The target was the pilus assembly protein PilZ from Klebsiella, or possibly one domain of it. Its binding site spread across several strands and their neighbouring loops, with a helix at one side, and mixed hydrophobic side chains with charged ones.

Target sequence: MVQRRRDPRFRLRHEHEFFCHGRHKNGENYLFEIKDISDGGCALMTRSPNLKFLSHNAILKNAILALAEYGEITVDLVIKNVVMVTLDDNEKSDSYYQISCQFKFRHLDNKKRIEKVLLDLIMEAKRKKRV

The binder was a 122-residue nanobody, which began as: QVQLVESGGGLVQAGGSLRLSCAASGSLSNLKYMGWYRQAPGKQRELVAVIFKDGETLYADSVEGRSTISSDNAKNTVYLQLSSLKPEDTAVYYCNAAFPNPENPDRAVTYWGQGTQVTVSS

Predicted complex (target, then binder):
């Protein structure tokens, strides 16, 4: 068996402004920012989540990833972990909930689109380093 | 090219209300979505609310129940009404708009405004 960490996560910066939205089974809407993305999943961020829908292995069906200039991609998200992240520096405390998700694709076209977005993000980041 | 200009910010007492405006230099009829973001001092910019072409609205949990996003297509303007304001709502508020990319229908073109300051005193 090969252990691989081959889904490197691309950390998004403010200029990307990617978000995820959809509707829970009971009809309630959700809106989360996307903090990182890989071929197999993403991390979402919110400051005040409704945690009852975010249990381990819960599925956000037909979640829409709004990827700014890269368009919108529909995917099922499998919730793997929800943790509160606290940044504790001397004078400030900033906290949020990070929601770790795995993608479950209904259509191979959407998987290919996410792979393309990641390549474009990586290539753009490499160009900015050279400047 | 579309320019977005925010207005309506200012100083307000806790518990008060403000209506922010985002005026676009062109028609919003082809809009995919328009959103409001905010950035408090020392914090990352965060999404506040989004309105889509079909009129559907979504809110971040931190402002749900205290905010309303709406549009006036005749004026090419999107509004964010904030009520029951708290000191933690102090931030620069930015609007953002996404339109279809005419050369690639899987992509979009996005624009940002310059921001408007909201300050909530206790």

Residues are numbered sequentially along each chain, without an antibody numbering scheme. Every structure and every verdict on binding here came from computation, not from experiment.

The first round made the swap R107H in the nanobody's CDR3. The arginine had rested against the target's E69 and Y70, hydrogen-bonded to the E69 backbone and formed a salt bridge with D120. The variant's predicted affinity was far lower than that of the starting design, which remained the working design. No reliable complex emerged. Histidine is shorter and mostly uncharged, so it probably could not sustain the pairing with D120.

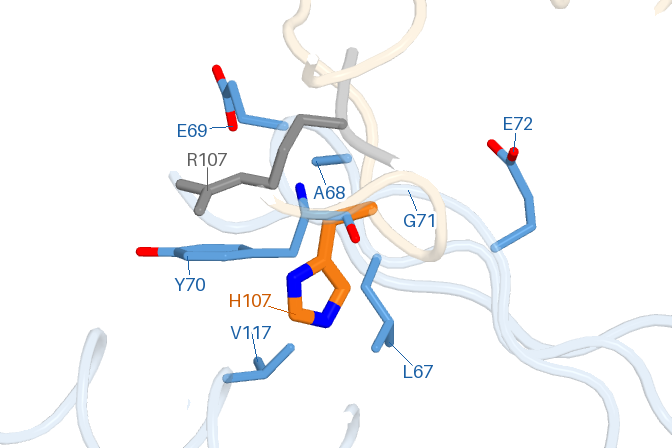
R107H overlaid on the earlier pose near the target's E69 and Y70, with the old side chain gray, the new one orange and target residues blue. Each close-up shows one of several predicted models, with close polar atoms joined by dashes; a bond that most other predictions lack is treated as absent in the text.

Round two tried F52W in CDR2, where the phenylalanine lay against the target's H21. If tested, this variant would be expected to come out far behind the working design. The model could not place it with confidence, perhaps because the larger indole did not fit the space beside H21.

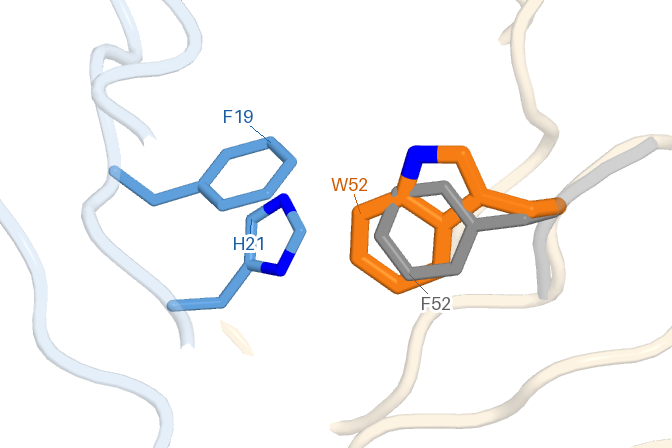
F52W overlaid on the earlier pose, with the target's F19 and H21.

Also in CDR2, L58T replaced a leucine that touched the target's H21, N29 and L31. Following this swap, the target was predicted to be bound about as well as before, and the leucine stayed. Threonine kept the contact with L31 and hydrogen-bonded to the backbone of Y30. Nearby, the binder's F52 reached the target's F19, and the backbone of its T57 bonded to N29. These gains may have offset the lost packing.

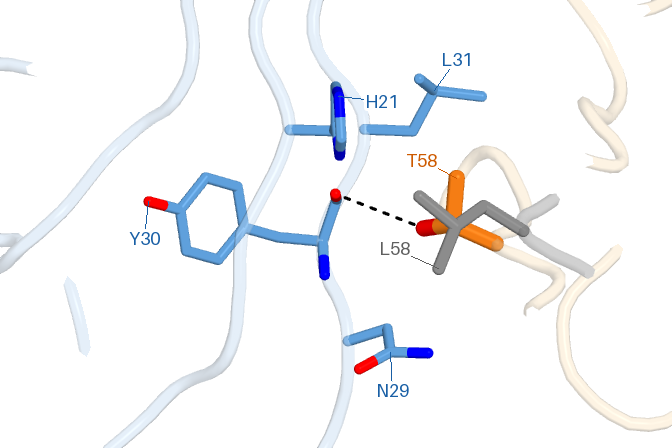
L58T among the target's H21, N29, Y30 and L31.

Next came T110S, at a CDR3 threonine that sat against the target's A68. By the model's reckoning, the variant was a far weaker binder than the working design, and its pose was uncertain. Serine retains the hydroxyl but lacks the methyl group, which suggested that the branched shape mattered, either for meeting A68 or for holding the loop in position.

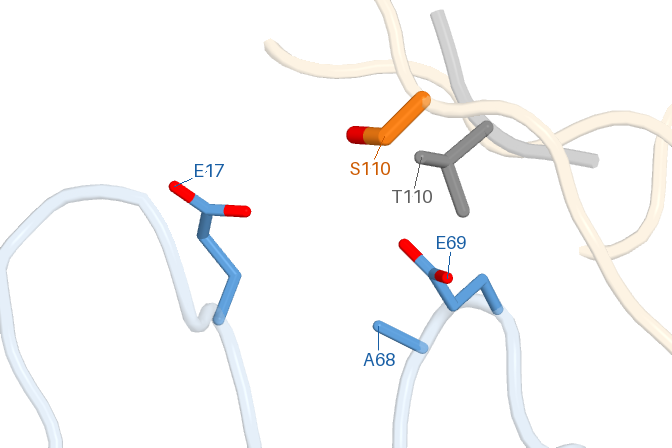
T110S near the target's E17, A68 and E69.

Round five made the swap A108I. This CDR3 alanine had engaged the target's E69 through a hydrogen bond between their backbones. Set against the working design, the variant was a weaker predicted binder. Isoleucine preserved that bond and added packing against A68 and E69, but the binder's K32 and R45 lost their salt bridges to the target's E72 and E17, and its T110 came away from A68. The added bulk seemed to have shifted the nanobody, costing more than it gained.

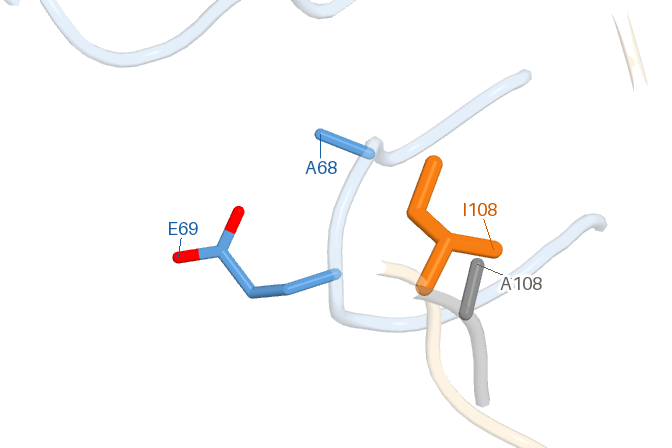
A108I beside the target's A68 and E69.

In CDR1, Y33E changed a tyrosine that leaned on the target's F19. The prediction was a much worse binder, for which no dependable pose was found. Glutamate gave up the aromatic ring and put a charge beside a hydrophobic side chain, and either change could have been costly.

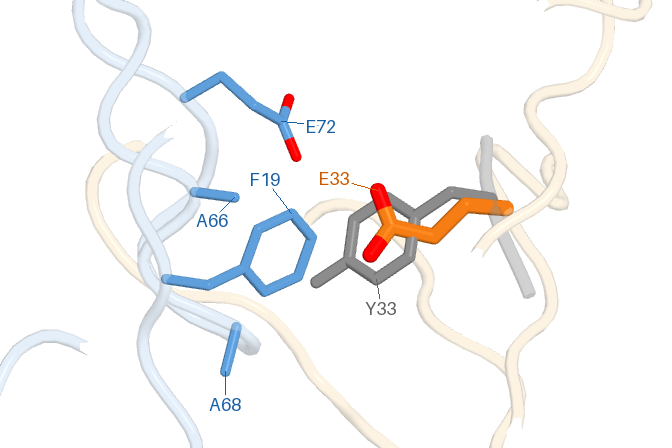
Y33E overlaid on the earlier pose, with the target's F19, A66, A68 and E72.

Y33V then exchanged the same tyrosine, the partner of the target's F19, for a small hydrophobic residue. Computed affinity was far lower than for the working design, and the binding mode was again unresolved. Hydrophobic character alone was evidently not enough, possibly because valine lacks the reach and flat face of a ring.

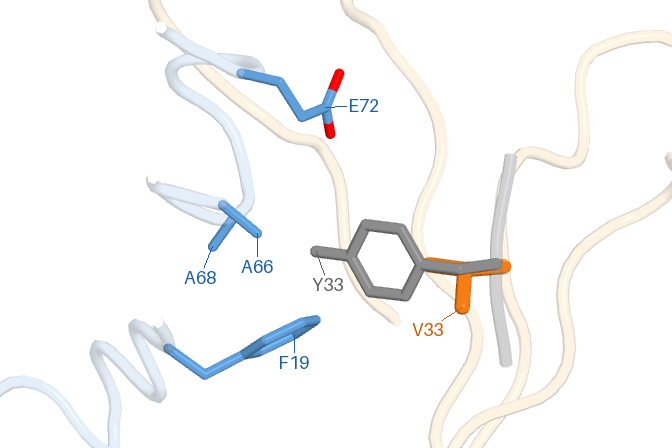
Y33V overlaid on the earlier pose, near the target's F19 and A68.

Round eight introduced T110Y where the binder's threonine met the target's A68. In a test, this variant would be expected to trail the working design by a wide margin. It yielded no trustworthy complex. With both a smaller and a larger residue faring badly, the position appeared to need a close steric fit.

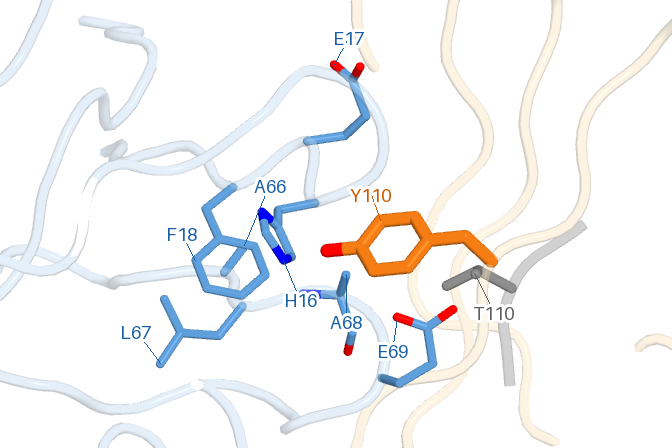
T110Y overlaid on the earlier pose, among the target's E17, F18, A68 and E69.

A108N revisited the alanine whose backbone bonded to that of the target's E69. After this swap, the target was predicted to be bound better, and the variant became the working design. Asparagine kept the backbone bond, lay against E69 and added hydrogen bonds to the A68 backbone and to E72. In the framework, the binder's D61 also gained a hydrogen bond to the target's T46. A compact, neutral amide probably suited this spot because it could donate hydrogen bonds to an acidic surface without adding much bulk.

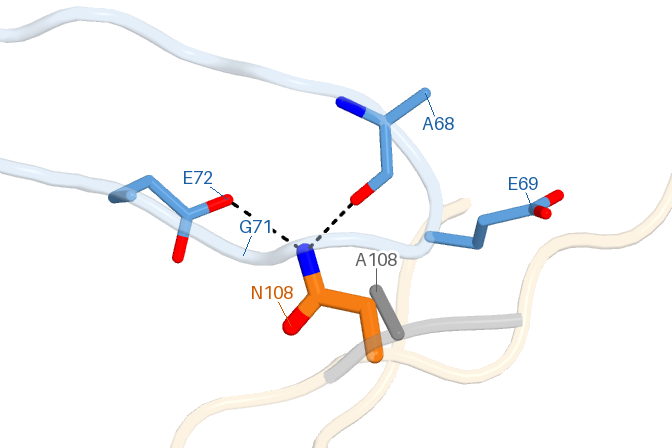
A108N with the target's A68, E69, G71 and E72.

Round ten applied N108D to the new asparagine, with its links to the target's A68, E69 and E72. The model rated this a far weaker binder than the working design and could not settle on a pose. Aspartate is almost the same shape, so chemistry was the likely cause: its side chain cannot donate those hydrogen bonds, and its negative charge would face E69 and E72.

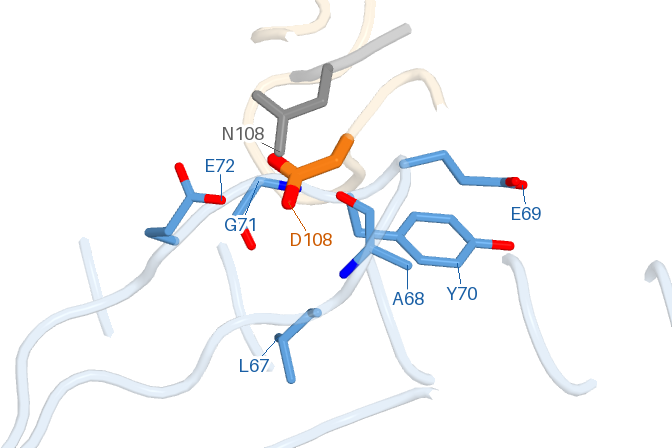
N108D overlaid on the earlier pose, with the target's A68, E69 and E72.

N108M put methionine in place of the same asparagine and its hydrogen bonds to the target's A68 and E72. Beside the working design, it was a much weaker binder in the prediction. The backbone bond to E69 survived and the side chain settled against G71, but the bonds to A68 and E72 were gone. As with isoleucine, nonpolar contact seemed a poor bargain at this position.

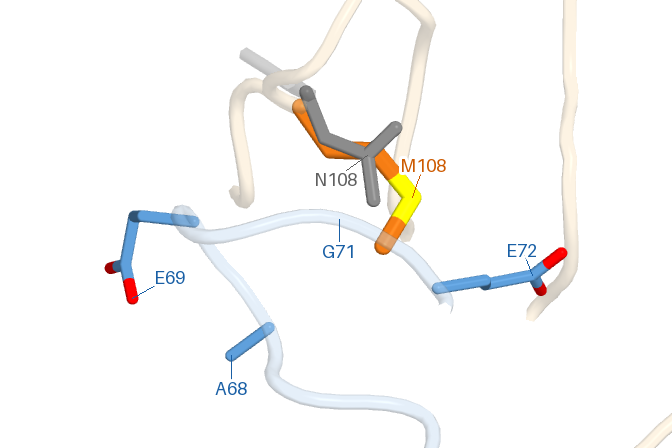
N108M near the target's A68, E69, G71 and E72.

Round twelve repeated R107H, now with N108 next door. Here the arginine touched the target's E69 and Y70 and paired with D120, while lying close to the like charge of K116. The computed result was a far worse binder, with no credible placement on the target. Any relief from repulsion by K116 apparently did not make up for losing the arginine's contacts.

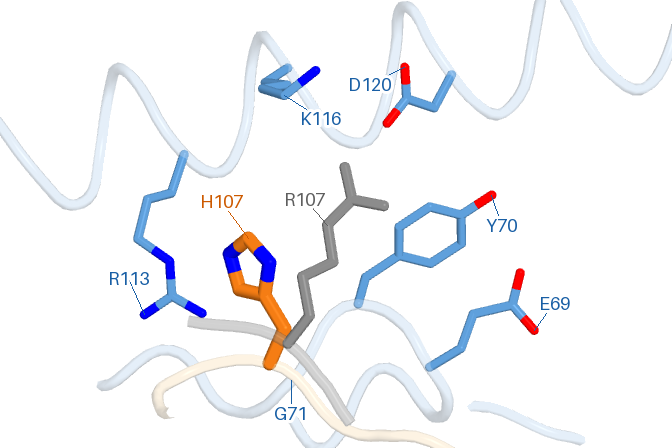
R107H overlaid on the earlier pose, with the target's E69, Y70, K116 and D120.

R107Y offered a larger ring in place of the arginine that linked the target's Y70 and D120. Predicted affinity fell far below that of the working design, and the complex was poorly defined. Tyrosine could in principle pack against Y70, but it cannot form a salt bridge. Together with the histidine results, this pointed to a need for a long, positively charged side chain.

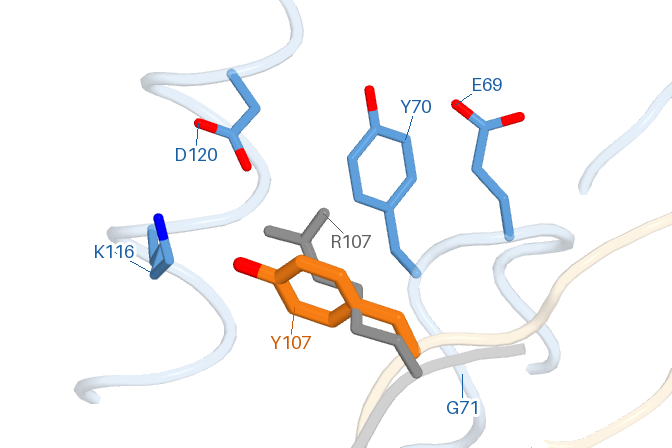
R107Y overlaid on the earlier pose, near the target's Y70, K116 and D120.

In round fourteen, L58G removed the side chain that covered the target's H21, N29 and L31. If tested, the variant would be expected to finish about level with the working design, which kept its leucine. Glycine only grazed L31, but as with threonine, the binder's F52 met the target's F19 and its T57 backbone bonded to N29. CDR2 seemed able to resettle and compensate for a smaller residue here.

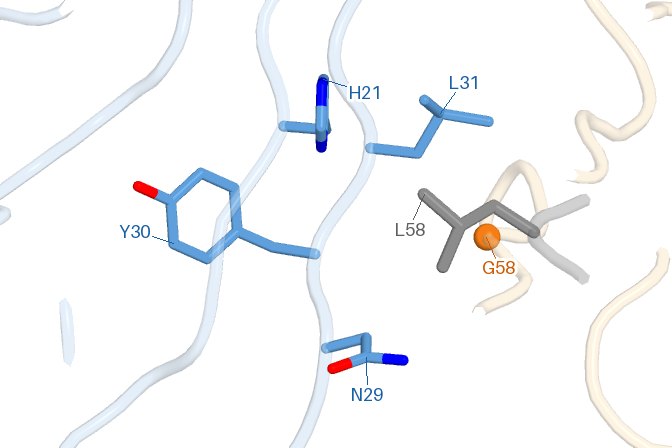
L58G with the target's H21, N29, Y30 and L31.

T110N brought an amide to the position where the binder's threonine abutted the target's A68. With this swap, the target was predicted to be bound far worse, and the model gave no convincing arrangement. Like serine and tyrosine, asparagine lacks threonine's branch next to the backbone, which may be what this part of the loop required.

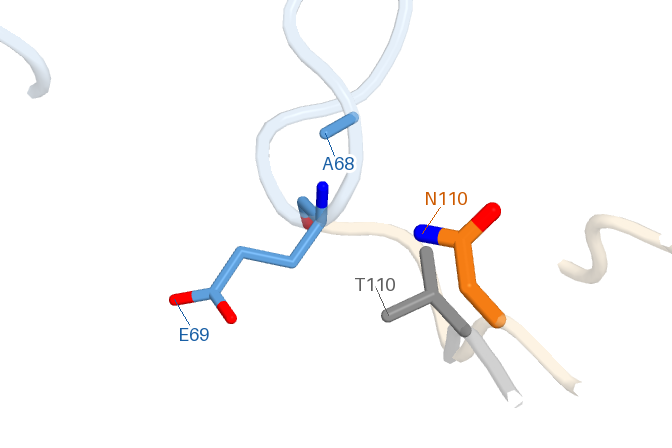
T110N beside the target's A68 and E69.

Round sixteen placed lysine at the CDR1 tyrosine that contacted the target's F19, giving Y33K. According to the model, it was a much weaker binder than the working design and had no well-supported pose. Neither sign of charge had served here, so the common loss of the tyrosine ring was the simpler explanation.

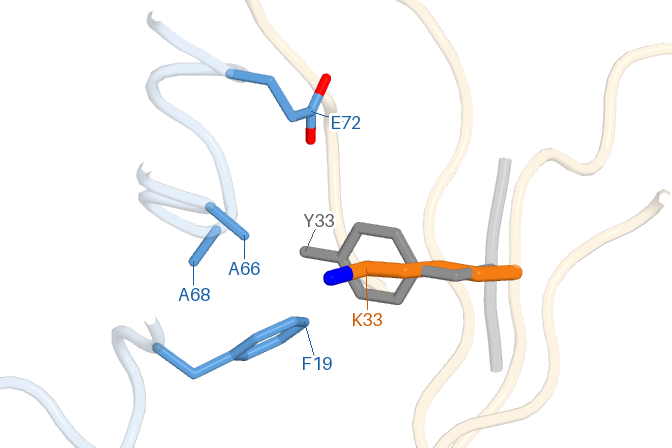
Y33K overlaid on the earlier pose, with the target's F19, A68 and E72.

E56L changed a CDR2 glutamate that formed a salt bridge with the target's R23. Compared with the working design, the variant was a stronger predicted binder, and it was carried forward with N108 in place. The salt bridge disappeared and leucine merely brushed N29, so the contacts did not explain the gain. An exposed ion pair can be worth little once the cost of shedding water is paid, but that remained a conjecture here.

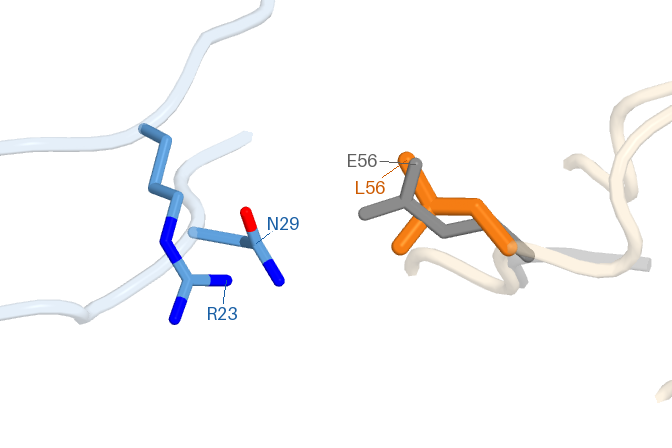
E56L near the target's R23 and N29.

Round eighteen made the swap Y33G, stripping away the side chain that rested on the target's F19. The forecast was a far worse binder than the working design, and the nanobody could not be positioned reliably. Glycine left nothing to meet F19 and may also have loosened CDR1.

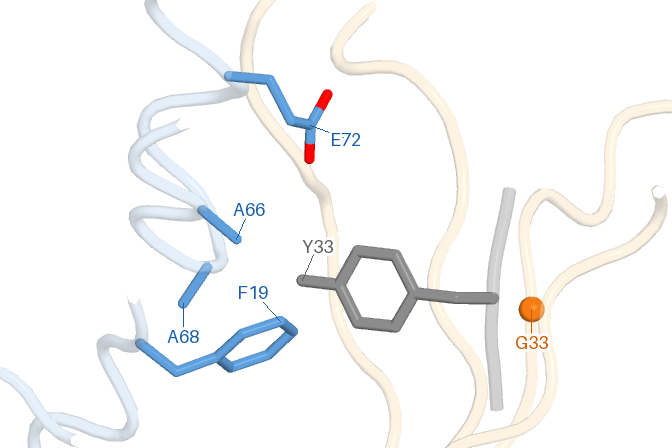
Y33G overlaid on the earlier pose, with the target's F19, A66 and A68.

The best design overall carried A108N and E56L. It had a confidently modelled interface and was predicted to bind far better than the starting nanobody.

Final sequence: QVQLVESGGGLVQAGGSLRLSCAASGSLSNLKYMGWYRQAPGKQRELVAVIFKDGLTLYADSVEGRSTISSDNAKNTVYLQLSSLKPEDTAVYYCNAAFPNPENPDRNVTYWGQGTQVTVSS

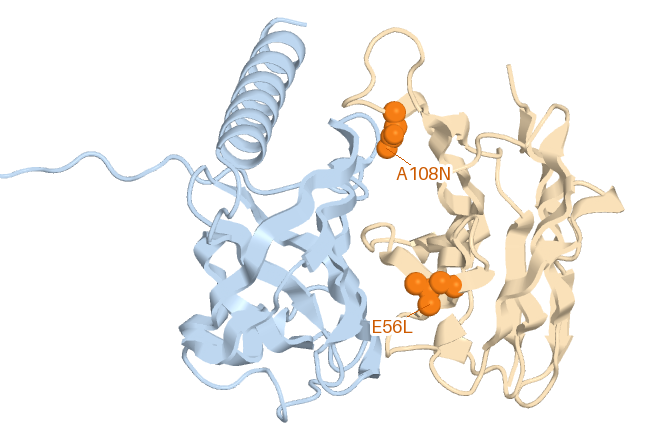
The whole final complex, with the target pale blue, the binder pale orange and the side chains that differ from the start as orange spheres.

Taken together, the predictions favored a CDR3 closely matched to the target's stretch from A68 to E72. The binder needed arginine at 107 to lie against Y70 and pair with D120, a small neutral hydrogen-bond donor such as asparagine at 108, and threonine at 110 against A68. On the target's strands, they favored tyrosine at binder position 33 against F19 and phenylalanine at 52 against H21. Position 58 tolerated smaller residues, and leucine was preferred to glutamate at 56, for reasons that stayed unclear. Framework residues, including L47 on the target's F19, L31 and E33, also contributed contacts but were never varied.

The predictions argued against rings at 107, negative charge or large nonpolar side chains at 108, a larger ring at 52, charged or small residues at 33, and trading the threonine at 110 for either a bulkier or an alternative small polar residue.